The target was a bacterial TIGR02453 family protein, with the sequence: MAARYFTPALFEFLHDLSENNDRAWFKANQERYESVVRQPALAFIEDIGGPLYKVSRHLVADPRKVGGSLFRVQRDTRFTRDKTPYKTHVGIHFRHVATREDVHAPGFYLHLEPRNSHAWLGLWHPPADRADAVRRAIADDPAAWRRAAYGKRFADAYGAPTGDSLTRPPRGFDPAHPLIEDLKRIDFGAGVRLTQAEVTSAHFLDAYLDTVRAGVPLMRFLCRALDLAF

The starting minibinder had the sequence: MLSEEEEYYENALYALEQSFEYIKKDGDLSLEKFIKRFASYLDGSEDPPFDKLSPDDIDVEKFLKVLREDYPEFLKFLK

In silico complex, binder last:
Amino acid sequence: MAARYFTPALFEFLHDLSENNDRAWFKANQERYESVVRQPALAFIEDIGGPLYKVSRHLVADPRKVGGSLFRVQRDTRFTRDKTPYKTHVGIHFRHVATREDVHAPGFYLHLEPRNSHAWLGLWHPPADRADAVRRAIADDPAAWRRAAYGKRFADAYGAPTGDSLTRPPRGFDPAHPLIEDLKRIDFGAGVRLTQAEVTSAHFLDAYLDTVRAGVPLMRFLCRALDLAF
Amino acid sequence: MLSEEEEYYENALYALEQSFEYIKKDGDLSLEKFIKRFASYLDGSEDPPFDKLSPDDIDVEKFLKVLREDYPEFLKFLK
């Protein structure tokens, strides 16, 4: 499907916001935010819904302005010394329908930021019991994990799994297990960098869907580990 | 639907609980490690990508206030 959602104006706005990150400037530029950031993101989310449903009927693309697949632009600064009020990136998260309110559940994430755009999928910073469920699934079927996370289709698109790990083997698992470095993970997912040219292309929705499709084996493994249909 | 302030508070409690679980599993109960993990989990509740919030940007007084109020037992282990 050839349609242009994101333009260089999105990246120009995010740059300008990073240089003028205060409430007065944002209010004065709110129509620009709506036209080059929010409305294009909501249109992308709306249009990817059908194709995403074909990947899995359990994936949600929710184009609501609030509480949908598009993350809010405001930063939570209550625990930080830096009080700049706005994010200088755009986040979009397509989650499983059973866990649509949970950012720590399996999902496909799209991140738009000057010089730092990327797609990511998986389980990010999950609660400890959810991480243990994935570890159990890896230990119970190492071959399935190897196919899902290190198979050729996945590796060609994402490389290897990324994220944070424990520095010590988790309790309840064999420290000599051949997949011990995977069992030590606390995040179970992977990402791929995106250039501004890719993001602003008339073919970006189709290119992103290809990235999503390449991630399906990993997503299917994670959903099964968590008793979620895919 | 939670207000924005209630949602942010719940995110902070999640970050605190999960970061403590991490340092327990990893066997290093230092304040430094706790704050580092808190920053990471707090950032992860805003958006999934995991490298934006520096531990140095955490307001330690507010962090300790939450510990004293909601998890005073964790303070016993900090150095």

All structures and binding effects described here were predicted from computer models of the interface, not measured.

## Mutant 1: Y41H, F50D, V66F

The changes Y41H, F50D and V66F together raised predicted affinity over the starting design. In the binder's loop, F50 had rested against target W120, whereas D50 hydrogen-bonded to target H111, despite the like charge of target E113 nearby. H41 in helix 2 kept the contact with target H125, and F66 in helix 3 offered target F79 a larger nonpolar surface than valine had. Either the new hydrogen bond or the aromatic pairing may have helped, but their effects could not be separated. This mutant became the template, the design on which further changes were made.

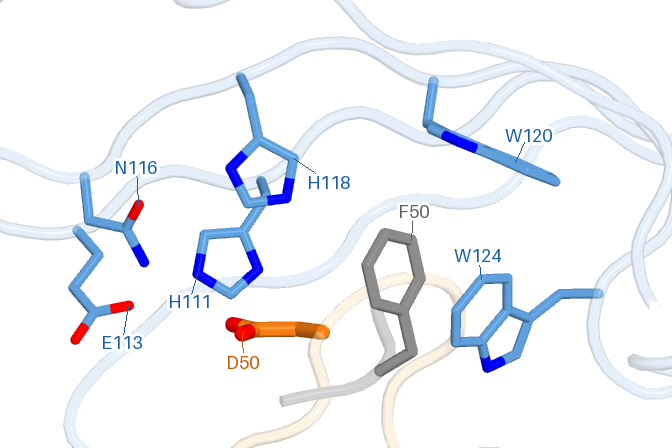
F50D is shown among target H111, E113 and W120, with the old side chain gray, the new one orange and target residues blue. The close-ups each come from a single predicted structure, whose polar contacts are dashed; only those that persist from model to model count as bonds in the text.

## Mutant 2: D43E, G44M

Predicted affinity was far lower with D43E and G44M, both in helix 2. D43 had made no lasting contact, while G44 had lain at the fringe of target V103, H104, W124 and H125. A methionine may have crowded a spot that glycine fitted, but the mutant could not be placed reliably on the target, so this remained a guess. The template was kept.

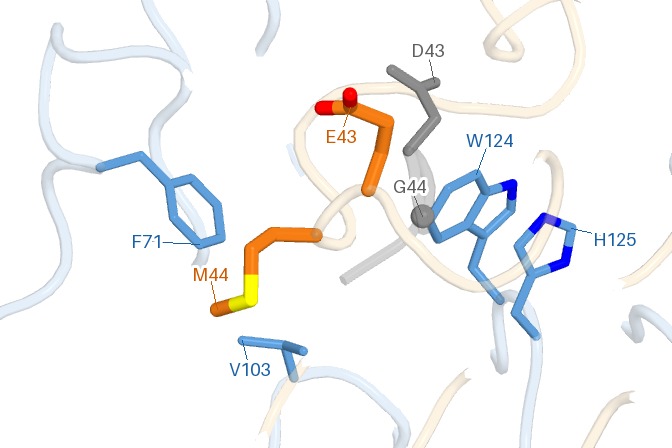
G44M and D43E are shown near target V103, W124 and H125.

## Mutant 3: Y8Q, K25I, D47W

Combining Y8Q, K25I and D47W left predicted affinity about the same. In helix 1, Q8 stayed against target D76 but lost the tyrosine's contact with target R72, and I25 traded a salt bridge to target D132 for nonpolar contact with target L166. In the loop, W47 left target K87 and H89 for the aromatic group of target Y109, W120 and W124. New nonpolar contacts may have offset the lost salt bridges. None of the changes was kept.

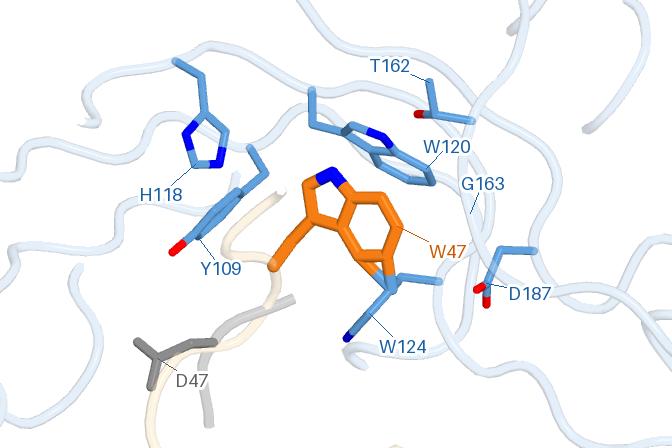
D47W is shown near target Y109, W120 and W124, with the old binder laid onto the new pose.

## Mutant 4: S40A, E46A

The helix 2 changes S40A and E46A gave a much lower predicted affinity. S40 had hydrogen-bonded to target H125, and E46 had formed a salt bridge with target K87. Alanine can supply neither side-chain interaction, so the loss of one or both was a plausible cause, although no dependable model of the complex emerged to confirm it. Both changes were dropped.

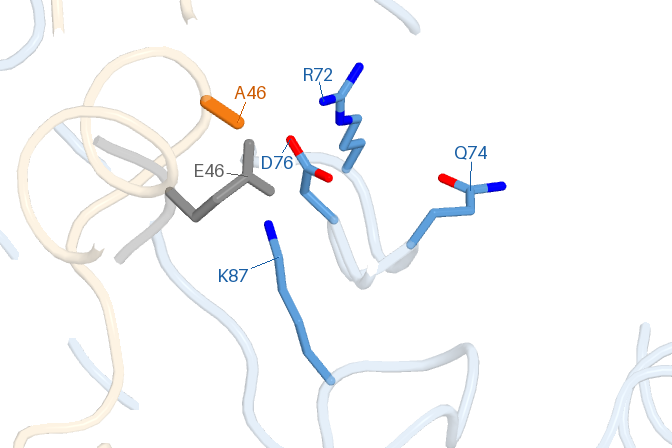
E46A is shown with target R72, D76 and K87.

## Mutant 5: D47N, K62A

With D47N and K62A, predicted affinity was essentially unchanged. The neutral N47 kept the hydrogen bond to target H89 but gave up the salt bridge to target K87. In helix 3, A62 removed a positive charge from beside target K83 and touched target F79. Either the salt bridge mattered little or its loss was balanced by the relief of that repulsion. The template stayed as it was.

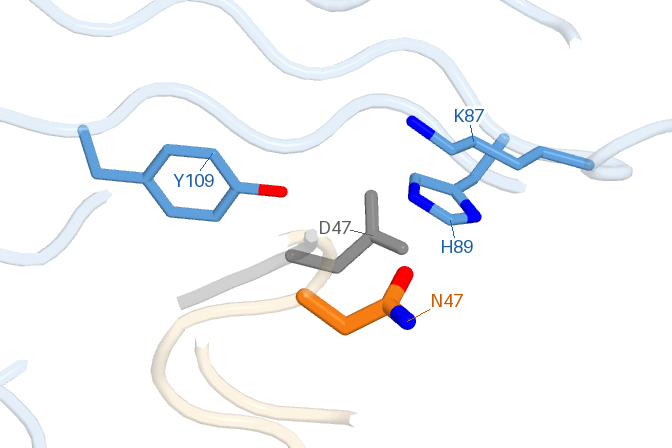
D47N is shown beside target K87, H89 and Y109.

## Mutant 6: E5A, G44R, F66M

Predicted affinity fell when E5A, G44R and F66M were introduced. E5 in helix 1 had only grazed target R78, and A5 made no steady contact. R44 reached target D102 and H104 and formed a backbone hydrogen bond with target V103, while M66 kept little of the phenylalanine's contact with target F79. The binder also shifted, and its E4 and E7 lost their salt bridges to target R72. The arginine's new contacts may thus have come at the cost of the fit elsewhere. The mutant was set aside.

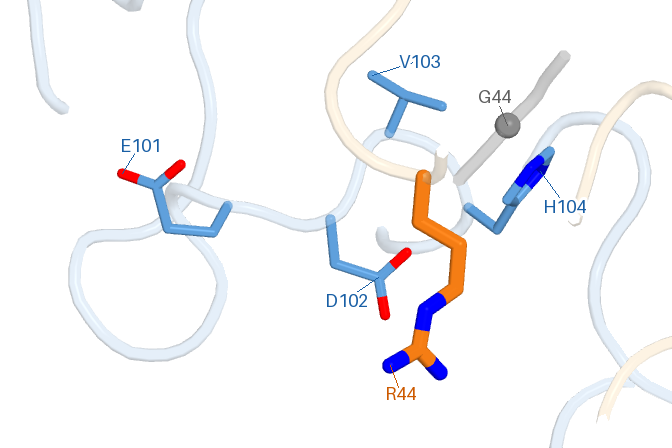
G44R is shown near target D102, V103 and H104, with the old binder laid onto the new pose.

## Mutant 7: E4D, D50E

Exchanging one acid for another, in E4D and D50E, made no appreciable difference to predicted affinity. The shorter D4 in helix 1 still formed a salt bridge with target R72. The longer E50 still lay against target H111 but no longer hydrogen-bonded to it, which suggested that this bond was not essential. Neither change was carried forward.

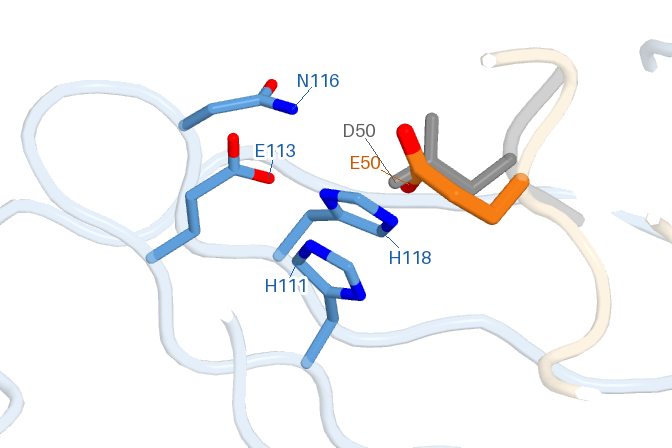
D50E is shown with target H111, E113 and H118.

## Mutant 8: E7W, A12M, P49R

The mutant carrying E7W, A12M and P49R had far lower predicted affinity. In helix 1, W7 replaced a salt bridge to target R72 with a glancing contact, and M12 met target F79 as alanine had, though binder L42 lost its own contact with that ring. In the loop, R49 lay against target Y109, W120 and W124, like the proline before it. Arginine can stack on aromatic rings, but partly burying its charge may have been costly here. The lost salt bridge and crowding at target F79 were also possible causes. The template was retained.

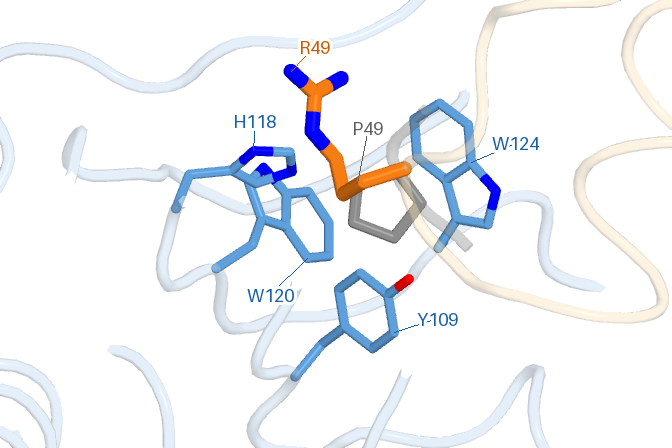
P49R is shown among target Y109, W120 and W124.

## Mutant 9: D47P, D56K

A large drop in predicted affinity followed the loop changes D47P and D56K. D47 had engaged target K87 and H89, and the backbone of D56 had hydrogen-bonded to target R81. The mutant's position on the target was too uncertain for new contacts to be read. Since tryptophan and asparagine had been tolerated at 47, loss of that charge alone was an unlikely cause. Proline may have distorted the loop, or K56 may have been repelled by basic residues such as target R81. Both were discarded.

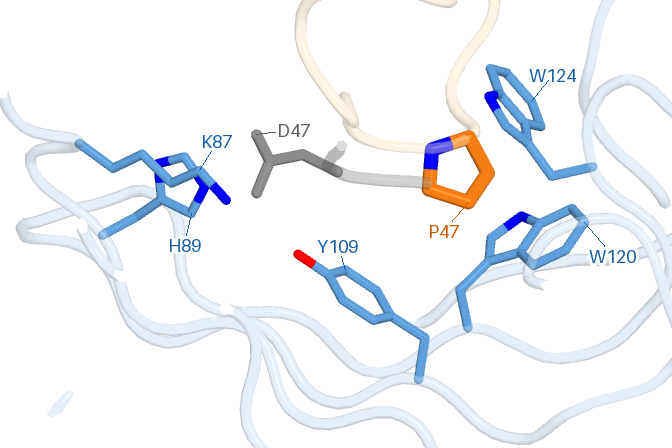
D47P is shown near target K87 and H89, with the mutant laid onto the template's pose.

## Mutant 10: Q18R, D57E

Q18R and D57E lowered predicted affinity sharply. In helix 1, R18 stayed against target P127 but lost the glutamine's hydrogen bond to the backbone of target A128. In the loop, D57 had fitted closely along target T80, R81 and D82, hydrogen-bonding to their stretch of backbone, whereas E57 kept only the backbone-to-backbone bond with target R81. Such bonds depend on exact reach, so even an extra methylene may have spoiled the fit, though Q18R could also have been responsible. The template remained in place.

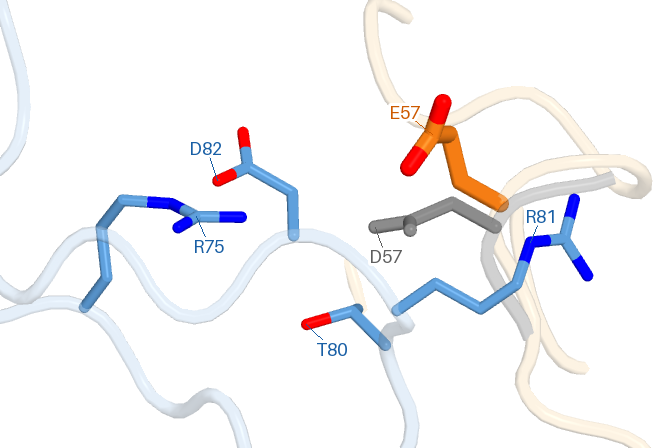
D57E is shown beside target T80, R81 and D82.

## Mutant 11: Y8N, H41L

For Y8N with H41L, predicted affinity was well below the template's. N8 hydrogen-bonded to target R72 and R78 and stayed against target D76, while L41 touched target H125 as the histidine had. These contacts did not explain so large a fall. Because glutamine had been tolerated at 8, the loss of a polar ring at 41 was a suspect, but an unproven one. Neither change was adopted.

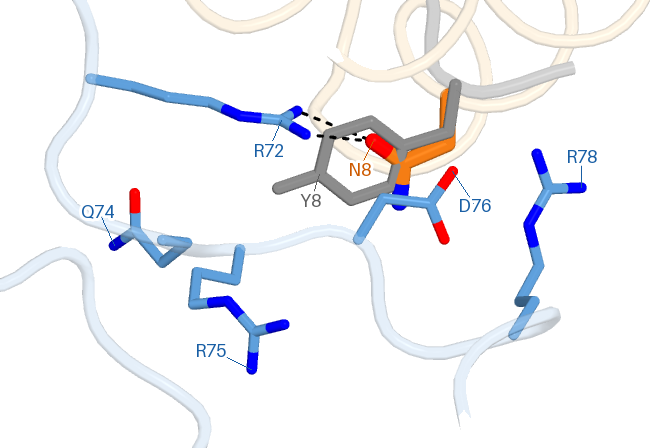
Y8N is shown with target R72, D76 and R78.

## Mutant 12: Y8D, S40K, D47N

Predicted affinity rose with Y8D, S40K and D47N. D8 formed a salt bridge with target R72 as binder E7 lost its own, and it sat close to the like-charged target D76. K40 gave up the serine's hydrogen bonds to target H125 but lay along that residue and formed a salt bridge with target D164, while binder H41 gained a hydrogen bond to the backbone of target H125. N47 again held target H89. Since D47N had appeared in a neutral mutant, the new charge pairs were the likelier source of the gain. This mutant became the template.

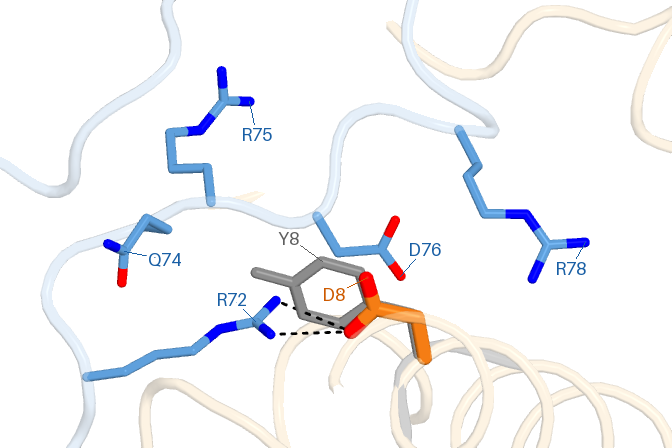
Y8D is shown with target R72, D76 and R78.

## Mutant 13: A12W, K52H

A12W and K52H brought a steep decline in predicted affinity. W12 spread across target R78 and F79, and binder L42 lost contact with target F79, just as it had alongside A12M. The repetition suggested that bulk at 12 disturbed the fit around this ring. In the loop, the shorter and largely neutral H52 lost the lysine's salt bridge to target E113 and found no replacement. The changes were not kept.

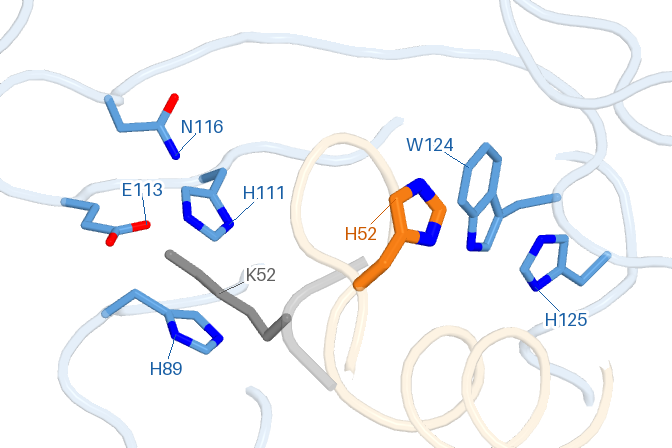
K52H is shown with target H111, E113 and N116.

## Mutant 14: S45Y, P49G

The pair S45Y and P49G gave higher predicted affinity, even though both positions lost direct contacts. Y45 in helix 2 lacked the serine's hydrogen bond to target H104 and only brushed target F71, R95 and V103. G49 made slight contact where proline had nestled against target Y109, W120 and W124. Their neighbors, however, gained backbone hydrogen bonds, binder E46 with target Y109 and binder N47 with target W124. Glycine's flexibility may have let the loop settle differently, although the tyrosine could have contributed too. This mutant became the template.

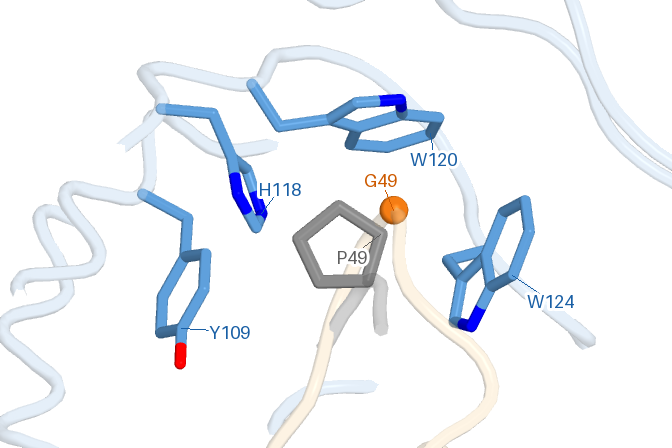
P49G is shown near target Y109, H118, W120 and W124.

## Mutant 15: Y14D, P48Y, D51E

Predicted affinity was much lower after Y14D, P48Y and D51E. In helix 1, Y14 had lain against target H104 and P127 and hydrogen-bonded to the backbone of target H125, but the small D14 scarcely reached target H104. In the loop, E51 lost the aspartate's hydrogen bond to target H125. Y48 found contacts with target F71 and W120 and the backbone of target G107 and G122, while giving up the proline's contacts with target W124 and H118. Those gains apparently did not make up for the losses, and the template was kept.

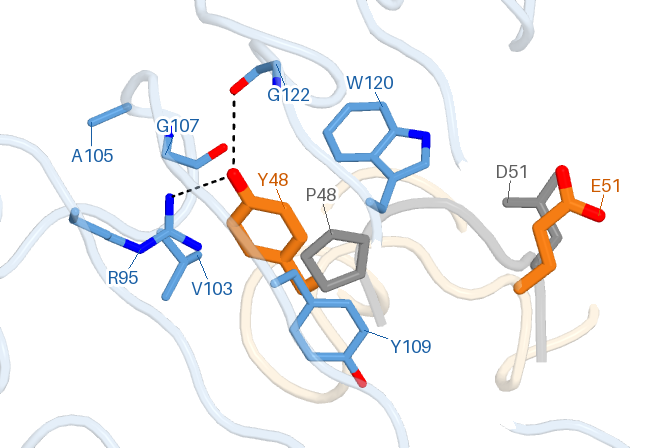
P48Y and D51E are shown with target V103, G107, Y109, W120 and G122.

## What the predictions favor

Mutant 14 was the best design overall, with a confidently modelled interface and far higher predicted affinity than the start. It carried Y8D, S40K, Y41H, S45Y, D47N, P49G, F50D and V66F.

Its sequence was: MLSEEEEDYENALYALEQSFEYIKKDGDLSLEKFIKRFAKHLDGYENPGDDKLSPDDIDVEKFLKFLREDYPEFLKFLK

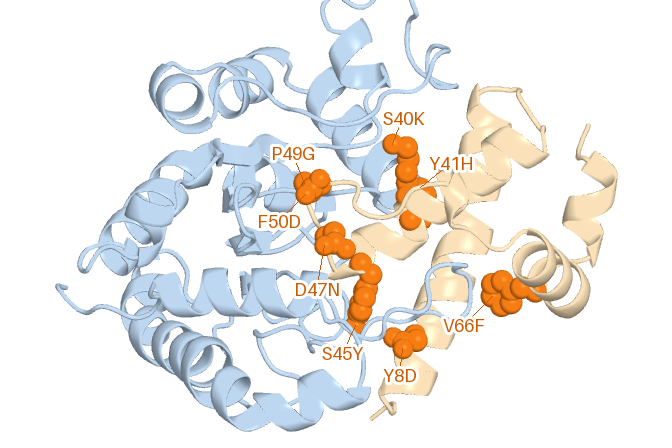
The whole final complex is shown with the target pale blue, the binder pale orange and the side chains that differ from the start as orange spheres.

Because changes were always made in groups, the preference at any single position remained an inference. The predictions favored complementary charges: acids at binder positions 4 and 8 for target R72 and at 46 for target K87, and lysines at 40 and 52 for target D164 and E113. Around target H125 to A128, they favored side chains able to hydrogen-bond, namely binder Y14, Q18, H41 and D51. Binder Y22, D26 and R37, never varied, extended the modelled interface to target I186, T167 and D164.

At target F79, the favored arrangement was a small residue at binder position 12, with nonpolar F38, L42 and F66 also meeting the ring. In the binder's loop, it was asparagine at 47 for target H89, proline at 48 against target Y109 and W124, flexible glycine at 49, an acid at 50, and a short aspartate at 57 for the backbone of target R81 and D82.

The predictions disfavored mutants with bulk at binder positions 12 or 44, proline at 47, arginine at 49, or lengthened acids at 51 and 57, as well as those that stripped away the side-chain interactions of Y14, E46 or K52.